The target is the toxin co-regulated pilus biosynthesis Q family protein of Salmonella enterica.

Target sequence: MSTPTPQLTGTPVKALSSGPEWKAAAGITLQESLTAWAEKADCPNGGHWIVIWQTPVDYLVEAPLTFRGSFESALDQVFDLYRPAEKRLYAEASRAQCLVSVTGRPVDR

Starting nanobody, numbered sequentially along the chain: QVQLVESGGGLVQPGRSLRLSCAASGYDSIVGKRAWYRQAPGKQRELVASINSDGIPYYADSVKGRFTISRDNGKNTVYLQMNSLKPEDTAVYYCNVGAADYWGQGTQVTVSS

In silico complex, binder last:
């Protein structure tokens, strides 16, 4: 579990202030959280991101999670956090397609 | 098919430098944290450095100040500049795409007199 981060340290960088926060509320599943984030996340290739969840594995978020940065870096942080989970989740993202594919095994593309 | 190919390894004397490259092919785009791991004989594979999608690096304590990770998203390539090499840096170095868990085949780095 990540702890809530107080405002990132004393770096008053406007890029950090302009970066969105990505929050997963306790009691919501990881799939629901990431899907909601994607709907708000601008994709560099236009439009917004879409999450394709291709595994029956999902997790209930047990305590609030907060990440800051681009949508892509928030994804990195989430999947790092869940790396030790018994049934590991894997993700690939494509900026060309604005898609995030979440699977239960490393996948061939 | 996605492939990660490391290059730049070799045999060098202590105190010298090497630059490793990891080129990805078969990707639509480079998204996700990229990392370098290493595995010395008889030891577990360990994280050396990573760089996230925003370009923010992380370094293991044993390499801080000596190694620099960088990425060129236009070339789908990540680099590891290794300065002031020590015999304990001897290992096979692997590159990795984090959340997708893709791995290269590795490149040998040997630091010896």
């Amino acid at each position: 579990m990540s702890t809530p981060t107080p405002q990132l340290t004393g770096t008053p960088v406007k890029a950090l202030s302009s970066g969105p926060e990505w929050k997963a509320a306790a009691g919501i599943t990881l799939q629901e959280s990431l899907t909601a984030w994607a709907e708000k996340a601008d994709c560099p290739n236009g439009g917004h991101w879409i999450v394709i969840w291709q595994t029956p594995v999902d997790y209930l978020v047990e305590a609030p999670l907060t990440f800051r940065g681009s949508f892509e870096s928030a994804l990195d942080q989430v999947f790092d956090l869940y790396r030790p989970a018994e049934k590991r989740l894997y993700a690939e993202a494509s900026r060309a397609q604005c898609l995030v594919s979440v699977t239960g095994r490393p996948v061939d593309r | 098919q996605v492939q990660l190919v490391e290059s730049g390894g070799g045999l060098v004397q202590p105190g010298r430098s090497l630059r490793l490259s990891c080129a990805a092919s078969g990707y639509d785009s480079i998204v996700g944290k990229r990392a370098w791991y290493r595995q010395a004989p008889g030891k577990q594979r360990e994280l050396v450095a990573s760089i996230n999608s925003d370009g923010i690096p992380y370094y293991a304590d044993s390499v801080k100040g000596r190694f620099t990770i960088s990425r060129d998203n236009g070339k789908n390539t990540v680099y590891l500049q290794m300065n002031s090499l020590k015999p304990e840096d001897t290992a096979v170095y692997y590159c990795n795409v984090g959340a997708a868990d893709y791995w290269g085949q590795g490149t040998q780095v040997t630091v010896s007199s």

All structures and changes in binding described here are computed, not measured.

The first design changes tyrosine 102 to aspartate in the binder's CDR3 loop. The tyrosine packs against the target's Glu92 and hydrogen-bonds to it. Relative to the starting design, this substitution makes the predicted interaction much weaker. No reliable pose emerges, probably because one carboxylate now faces another. Tyr102 stays.

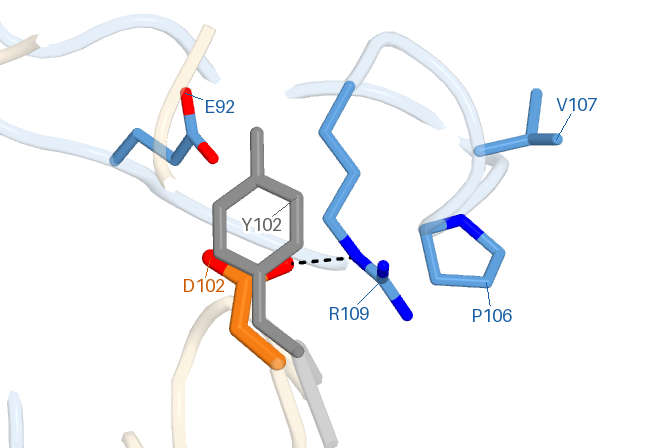
Tyrosine 102 to aspartate near the target's Glu92 and Val107, with the old side chain gray, the new one orange and target residues blue. These views use one predicted model apiece and draw its polar contacts as dashes; the text follows the consensus of the predictions, so the two can differ.

The next design combines isoleucine 30 to leucine in CDR1 with alanine 100 to valine in CDR3. Ile30 only grazes the target's Arg95, while Ala100 forms a backbone hydrogen bond with its Ala91 and rests against Glu92. The pair sharply reduces predicted binding and is dropped. The complex cannot be modelled with confidence. A branched valine may crowd the paired backbones, but either substitution could be responsible.

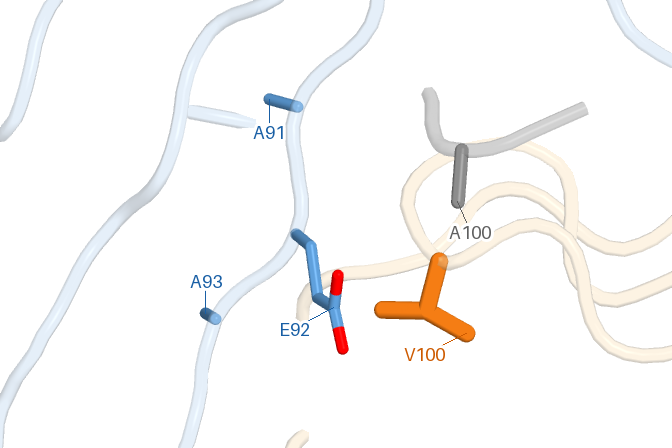
Alanine 100 to valine beside the target's Ala91, Glu92 and Ala93.

Alanine 99 to isoleucine is tried with aspartate 101 to isoleucine, both in CDR3. Ala99 contacts the target's Phe79 and Ala91, pairing with the latter's backbone. Asp101 lies against the target's Tyr90 and forms a salt bridge with Arg88. Modelled with the target, this variant appears a far weaker binder, and it is set aside. Its placement is uncertain. Removing the charge that pairs with Arg88 is a plausible cause, although the substitutions are not tested separately.

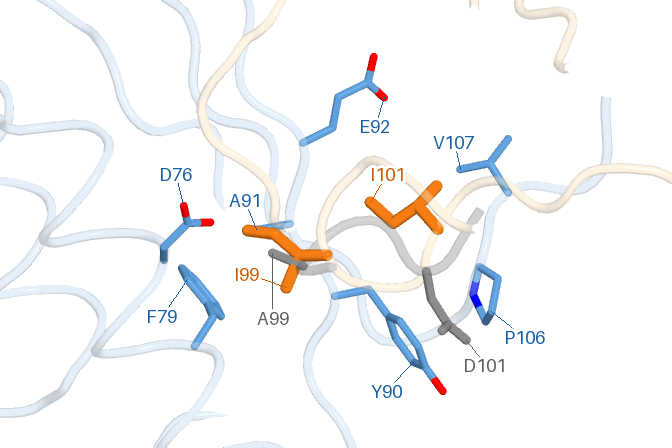
Alanine 99 and aspartate 101, each changed to isoleucine, near the target's Phe79, Tyr90 and Ala91.

Another design pairs serine 29 to aspartate in CDR1 with tyrosine 102 to arginine. Ser29 brushes target residues Ala93 to Arg95, and Tyr102 hydrogen-bonds to the target's Glu92. With these substitutions, predicted binding goes up, making this the best design so far. Asp29 forms a salt bridge with the target's Arg95, while Arg102 bridges to its Glu92 and Asp108 and packs against Val107. The binder's Ser53 also gains a backbone hydrogen bond to the target's Asp76. Each new side chain meets an opposite charge, so both may contribute.

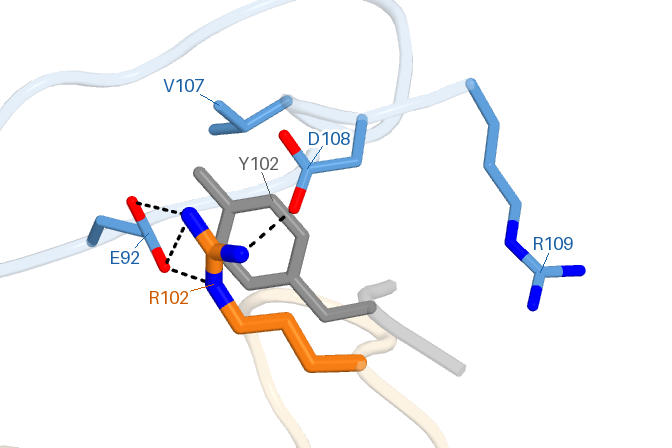
Tyrosine 102 to arginine among the target's Glu92, Val107 and Asp108.

Serine 53 to asparagine in CDR2 is then combined with alanine 100 to valine. Ser53 sits against Glu72 and Ser73 of a target helix and hydrogen-bonds to Asp76, while Ala100 pairs with the target's Ala91. Compared with the best design so far, the predicted interaction is much weaker, so neither is kept. No dependable pose is found. Both substitutions add bulk at close contacts, and valine 100 again falls under suspicion without being isolated.

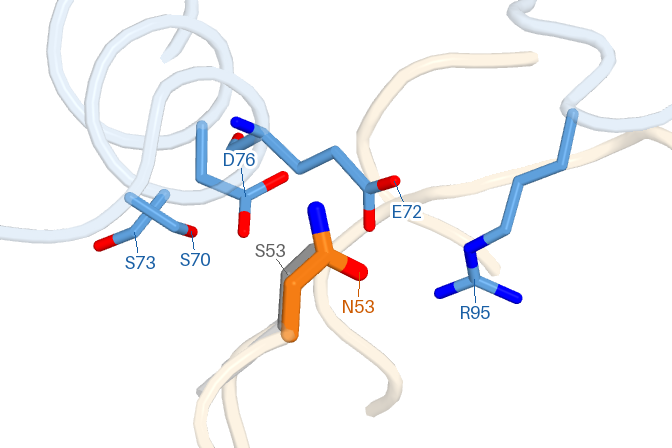
Serine 53 to asparagine, overlaid on the earlier pose near the target's Glu72, Ser73 and Asp76.

The following design makes alanine 100 to serine and arginine 102 to tyrosine. Ala100 lies along the target's Ala91 and Glu92, and Arg102 pairs with its Glu92 and Asp108. The effect is to reduce predicted binding, and the design is discarded. Ser100 preserves the alanine's contacts. Tyr102 hydrogen-bonds to Glu92 and packs nearby but cannot form salt bridges, and the binder's Asp28 loses contact with the target's Ser94. The missing positive charge is the likelier cause, consistent with the result for aspartate at 102.

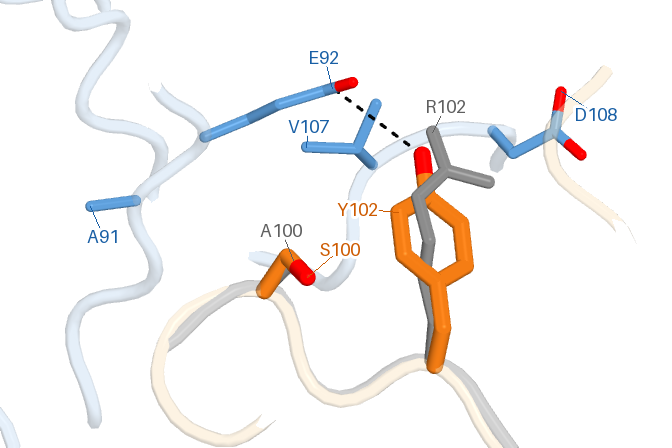
Alanine 100 to serine and arginine 102 to tyrosine beside the target's Ala91, Glu92 and Asp108.

In CDR1, aspartate 29 to glutamate accompanies valine 31 to glycine. Asp29 pairs with the target's Arg95, and Val31 nestles against its Glu72, Ala93 and Arg95. In the modelled complex, this variant seems about equal as a binder, so the best design so far stands. Glu29 keeps the salt bridge, and positions 29, 31 and 32 gain backbone hydrogen bonds to the target. However, the valine's packing disappears, binder residues Ser53 and Gly98 lose backbone hydrogen bonds, and the binder's Arg71 approaches the like-charged Arg95. Gains and losses may cancel.

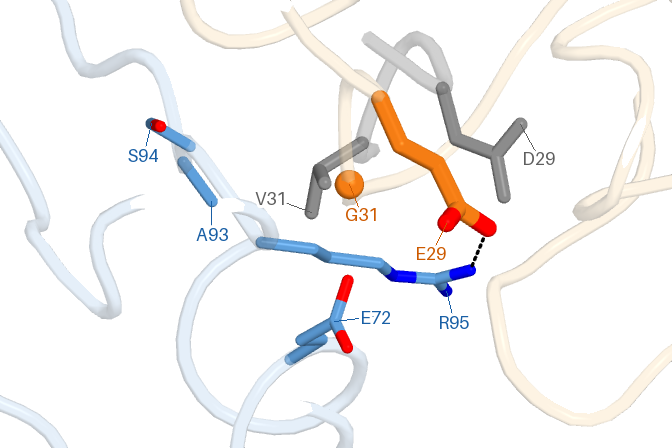
Aspartate 29 to glutamate and valine 31 to glycine near the target's Glu72, Ala93 and Arg95.

In CDR2, serine 53 to leucine is paired with isoleucine 56 to leucine. Ser53 hydrogen-bonds to the target's Asp76, whereas Ile56 scarcely reaches its Leu16. When these are applied, predicted binding falls steeply, and both are rejected. Leu53 still touches the target's Glu72 but loses the bonds to Asp76, and Leu56 makes no lasting contact. Some CDR1 contacts also disappear. Together with the asparagine design, this suggests that position 53 needs a side chain that is small as well as polar.

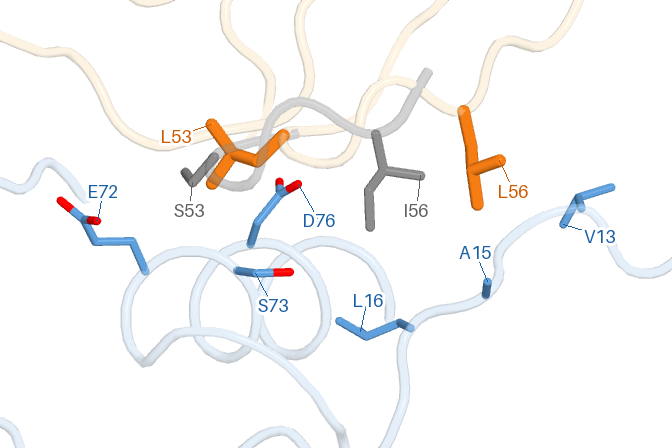
Serine 53 and isoleucine 56, each changed to leucine, near the target's Leu16, Glu72 and Asp76.

Next comes aspartate 28 to isoleucine with alanine 99 to isoleucine. Asp28 hydrogen-bonds to the target's Ser94, and Ala99 touches its Phe79 and Ala91. Relative to the best design so far, the pair strengthens the predicted interaction, and both are carried forward. Ile28 has no persistent target contact, although neighboring Asp29 now packs against the target's Arg95. Ile99 keeps the alanine's partners and backbone bond, and may fill the hydrophobic space beside Phe79 more fully. Its presence here also points to losing Asp101 as the problem in the earlier isoleucine pair.

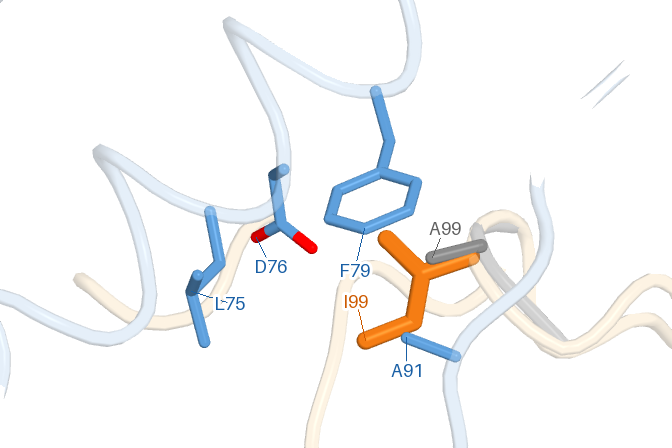
Alanine 99 to isoleucine near the target's Leu75, Asp76, Phe79 and Ala91.

Tyrosine 27 to valine alters a CDR1 residue with no stable target contact. The substitution leaves predicted binding essentially as it was and is not adopted. Valine does not engage the target either, which probably explains why the position tolerates the change.

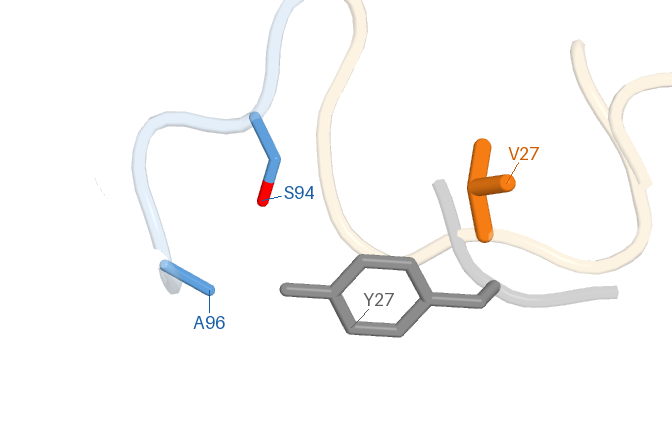
Tyrosine 27 to valine, with the target's Ser94 and Ala96.

Valine 31 to threonine is combined with glycine 98 to proline in CDR3. Val31 packs against the target's Glu72, Ala93 and Arg95, and the backbone of Gly98 hydrogen-bonds to its Arg88. This variant is modelled as a weaker binder and is not retained. Pro98 keeps the hydrogen bond, but the pose shifts, Thr31 only skims Glu72, and the binder's Asp29 and Asp101 lose their salt bridges to Arg95 and Arg88. Either proline's rigidity or threonine's polarity could drive the shift.

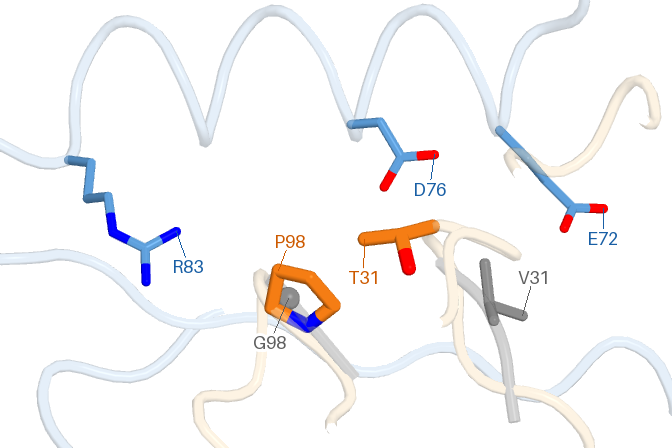
Valine 31 to threonine and glycine 98 to proline, with the old binder overlaid on the new pose near the target's Glu72, Asp76 and Arg83.

Alanine 100 to serine is now made alone, where the binder runs along the target's Ala91 and Glu92. With this substitution, predicted binding rises, giving a new best design so far. Serine makes the same contacts as alanine, so they do not explain the gain, though a small hydroxyl may suit these polar surroundings. The result supports attributing the earlier loss with Ser100 to the accompanying removal of Arg102.

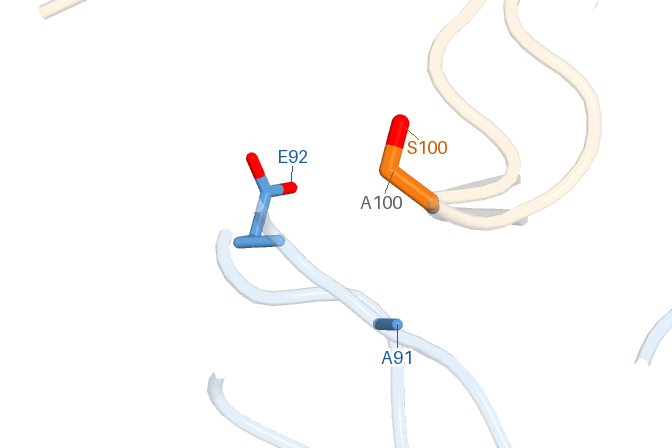
Alanine 100 to serine beside the target's Ala91 and Glu92.

A further design joins aspartate 54 to threonine in CDR2 with isoleucine 99 to phenylalanine. Asp54 hydrogen-bonds to the target's Ser70 and Ser73, and Ile99 rests on its Phe79 and Ala91. Against the best design so far, the predicted interaction is far weaker, and the pair is dropped. No convincing pose is obtained. Threonine may fail to replace the carboxylate's hydrogen bonds, the aromatic ring may be too large, or both.

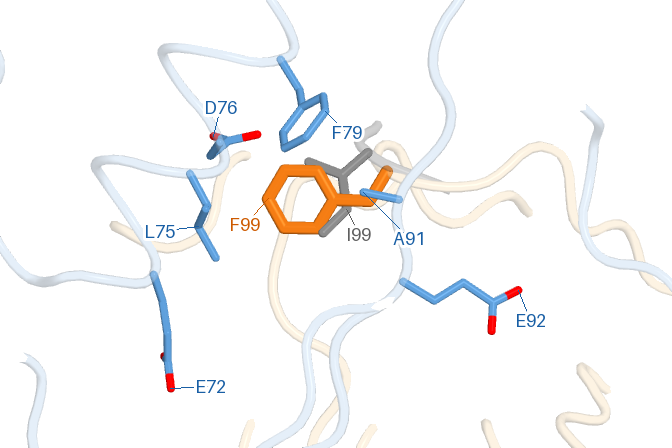
Isoleucine 99 to phenylalanine near the target's Leu75, Phe79 and Ala91.

Asparagine 52 to threonine in CDR2 is tried with isoleucine 99 to alanine. Asn52 lightly touches the target's Ser73 and Asp76, while Ile99 packs on its Phe79 and Ala91. Together they greatly reduce predicted binding, and neither is kept. Thr52 makes no consistent contact, and Ala99 retains only its backbone bond. The binder's Asp29 and Asp101 also lose salt bridges. Isoleucine's packing may help seat the whole interface, although position 52 could share responsibility.

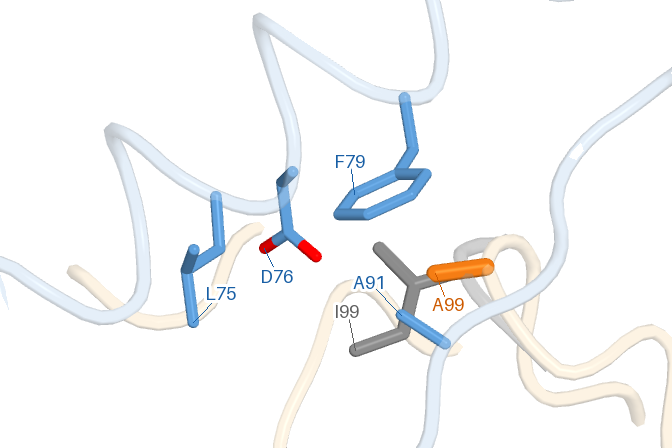
Isoleucine 99 to alanine near the target's Leu75, Phe79 and Ala91.

Isoleucine 99 to alanine is also paired with serine 100 to asparagine. Both original residues hydrogen-bond to the backbone of the target's Ala91, with Ile99 against Phe79 and Ser100 against Glu92. In the model, this variant appears a much weaker binder, so Ile99 and Ser100 remain. The pose is unreliable. Reduced packing at 99 and extra bulk at 100 could each disturb the backbone pairing.

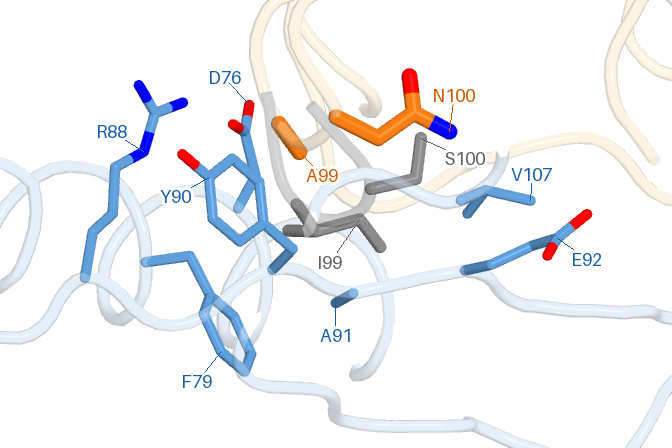
Isoleucine 99 to alanine and serine 100 to asparagine near the target's Phe79, Ala91 and Glu92.

Isoleucine 99 to tyrosine, made alone, replaces the side chain lying against the target's Phe79 and Ala91. With it, predicted binding drops sharply, and isoleucine is retained. Tyr99 keeps those contacts and the backbone bond, and also reaches the target's Leu75 and Asp76. Touching more of the target need not mean fitting it better. As with phenylalanine, the ring may be too bulky for the site.

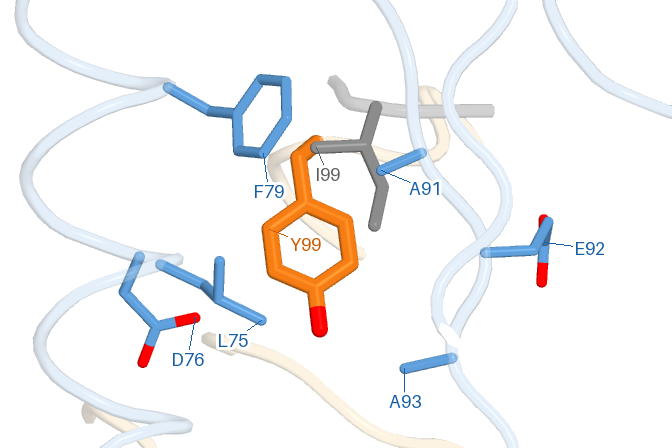
Isoleucine 99 to tyrosine among the target's Leu75, Asp76, Phe79 and Ala91.

The best design overall carries aspartate 28 to isoleucine, serine 29 to aspartate, alanine 99 to isoleucine, alanine 100 to serine and tyrosine 102 to arginine. It is predicted to bind far better than the starting nanobody, with a confidently modelled interface.

Final sequence: QVQLVESGGGLVQPGRSLRLSCAASGYIDIVGKRAWYRQAPGKQRELVASINSDGIPYYADSVKGRFTISRDNGKNTVYLQMNSLKPEDTAVYYCNVGISDRWGQGTQVTVSS

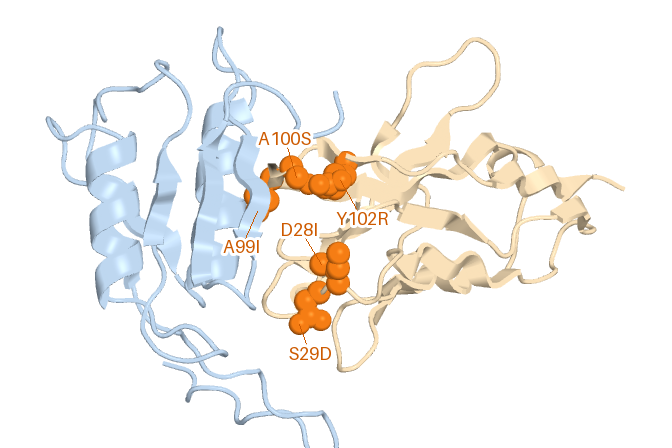
The final complex, with the target pale blue, the binder pale orange and side chains that differ from the start as orange spheres.

The predictions favor a binder whose CDR3 pairs with the target's backbone at Ala91, with a medium-sized aliphatic residue at 99 against Phe79 and a small residue, preferably serine, at 100. Complementary charges surround this core. Binder Asp29 meets the target's Arg95, Lys33 meets Asp80, Asp101 meets Arg88 and Arg109, and Arg102 meets Glu92 and Asp108. Along the target's helix, the favored design keeps Val31 for packing and Ser53 and Asp54 for hydrogen bonds, whereas positions 27 and 28 appear more forgiving.

The clearest things to avoid are a negative charge at 102 and tyrosine at 99. On the less direct evidence of paired substitutions, the predictions also disfavor phenylalanine or a return to alanine at 99, larger side chains at 53, valine or asparagine at 100, and removal of the carboxylates at 54 and 101.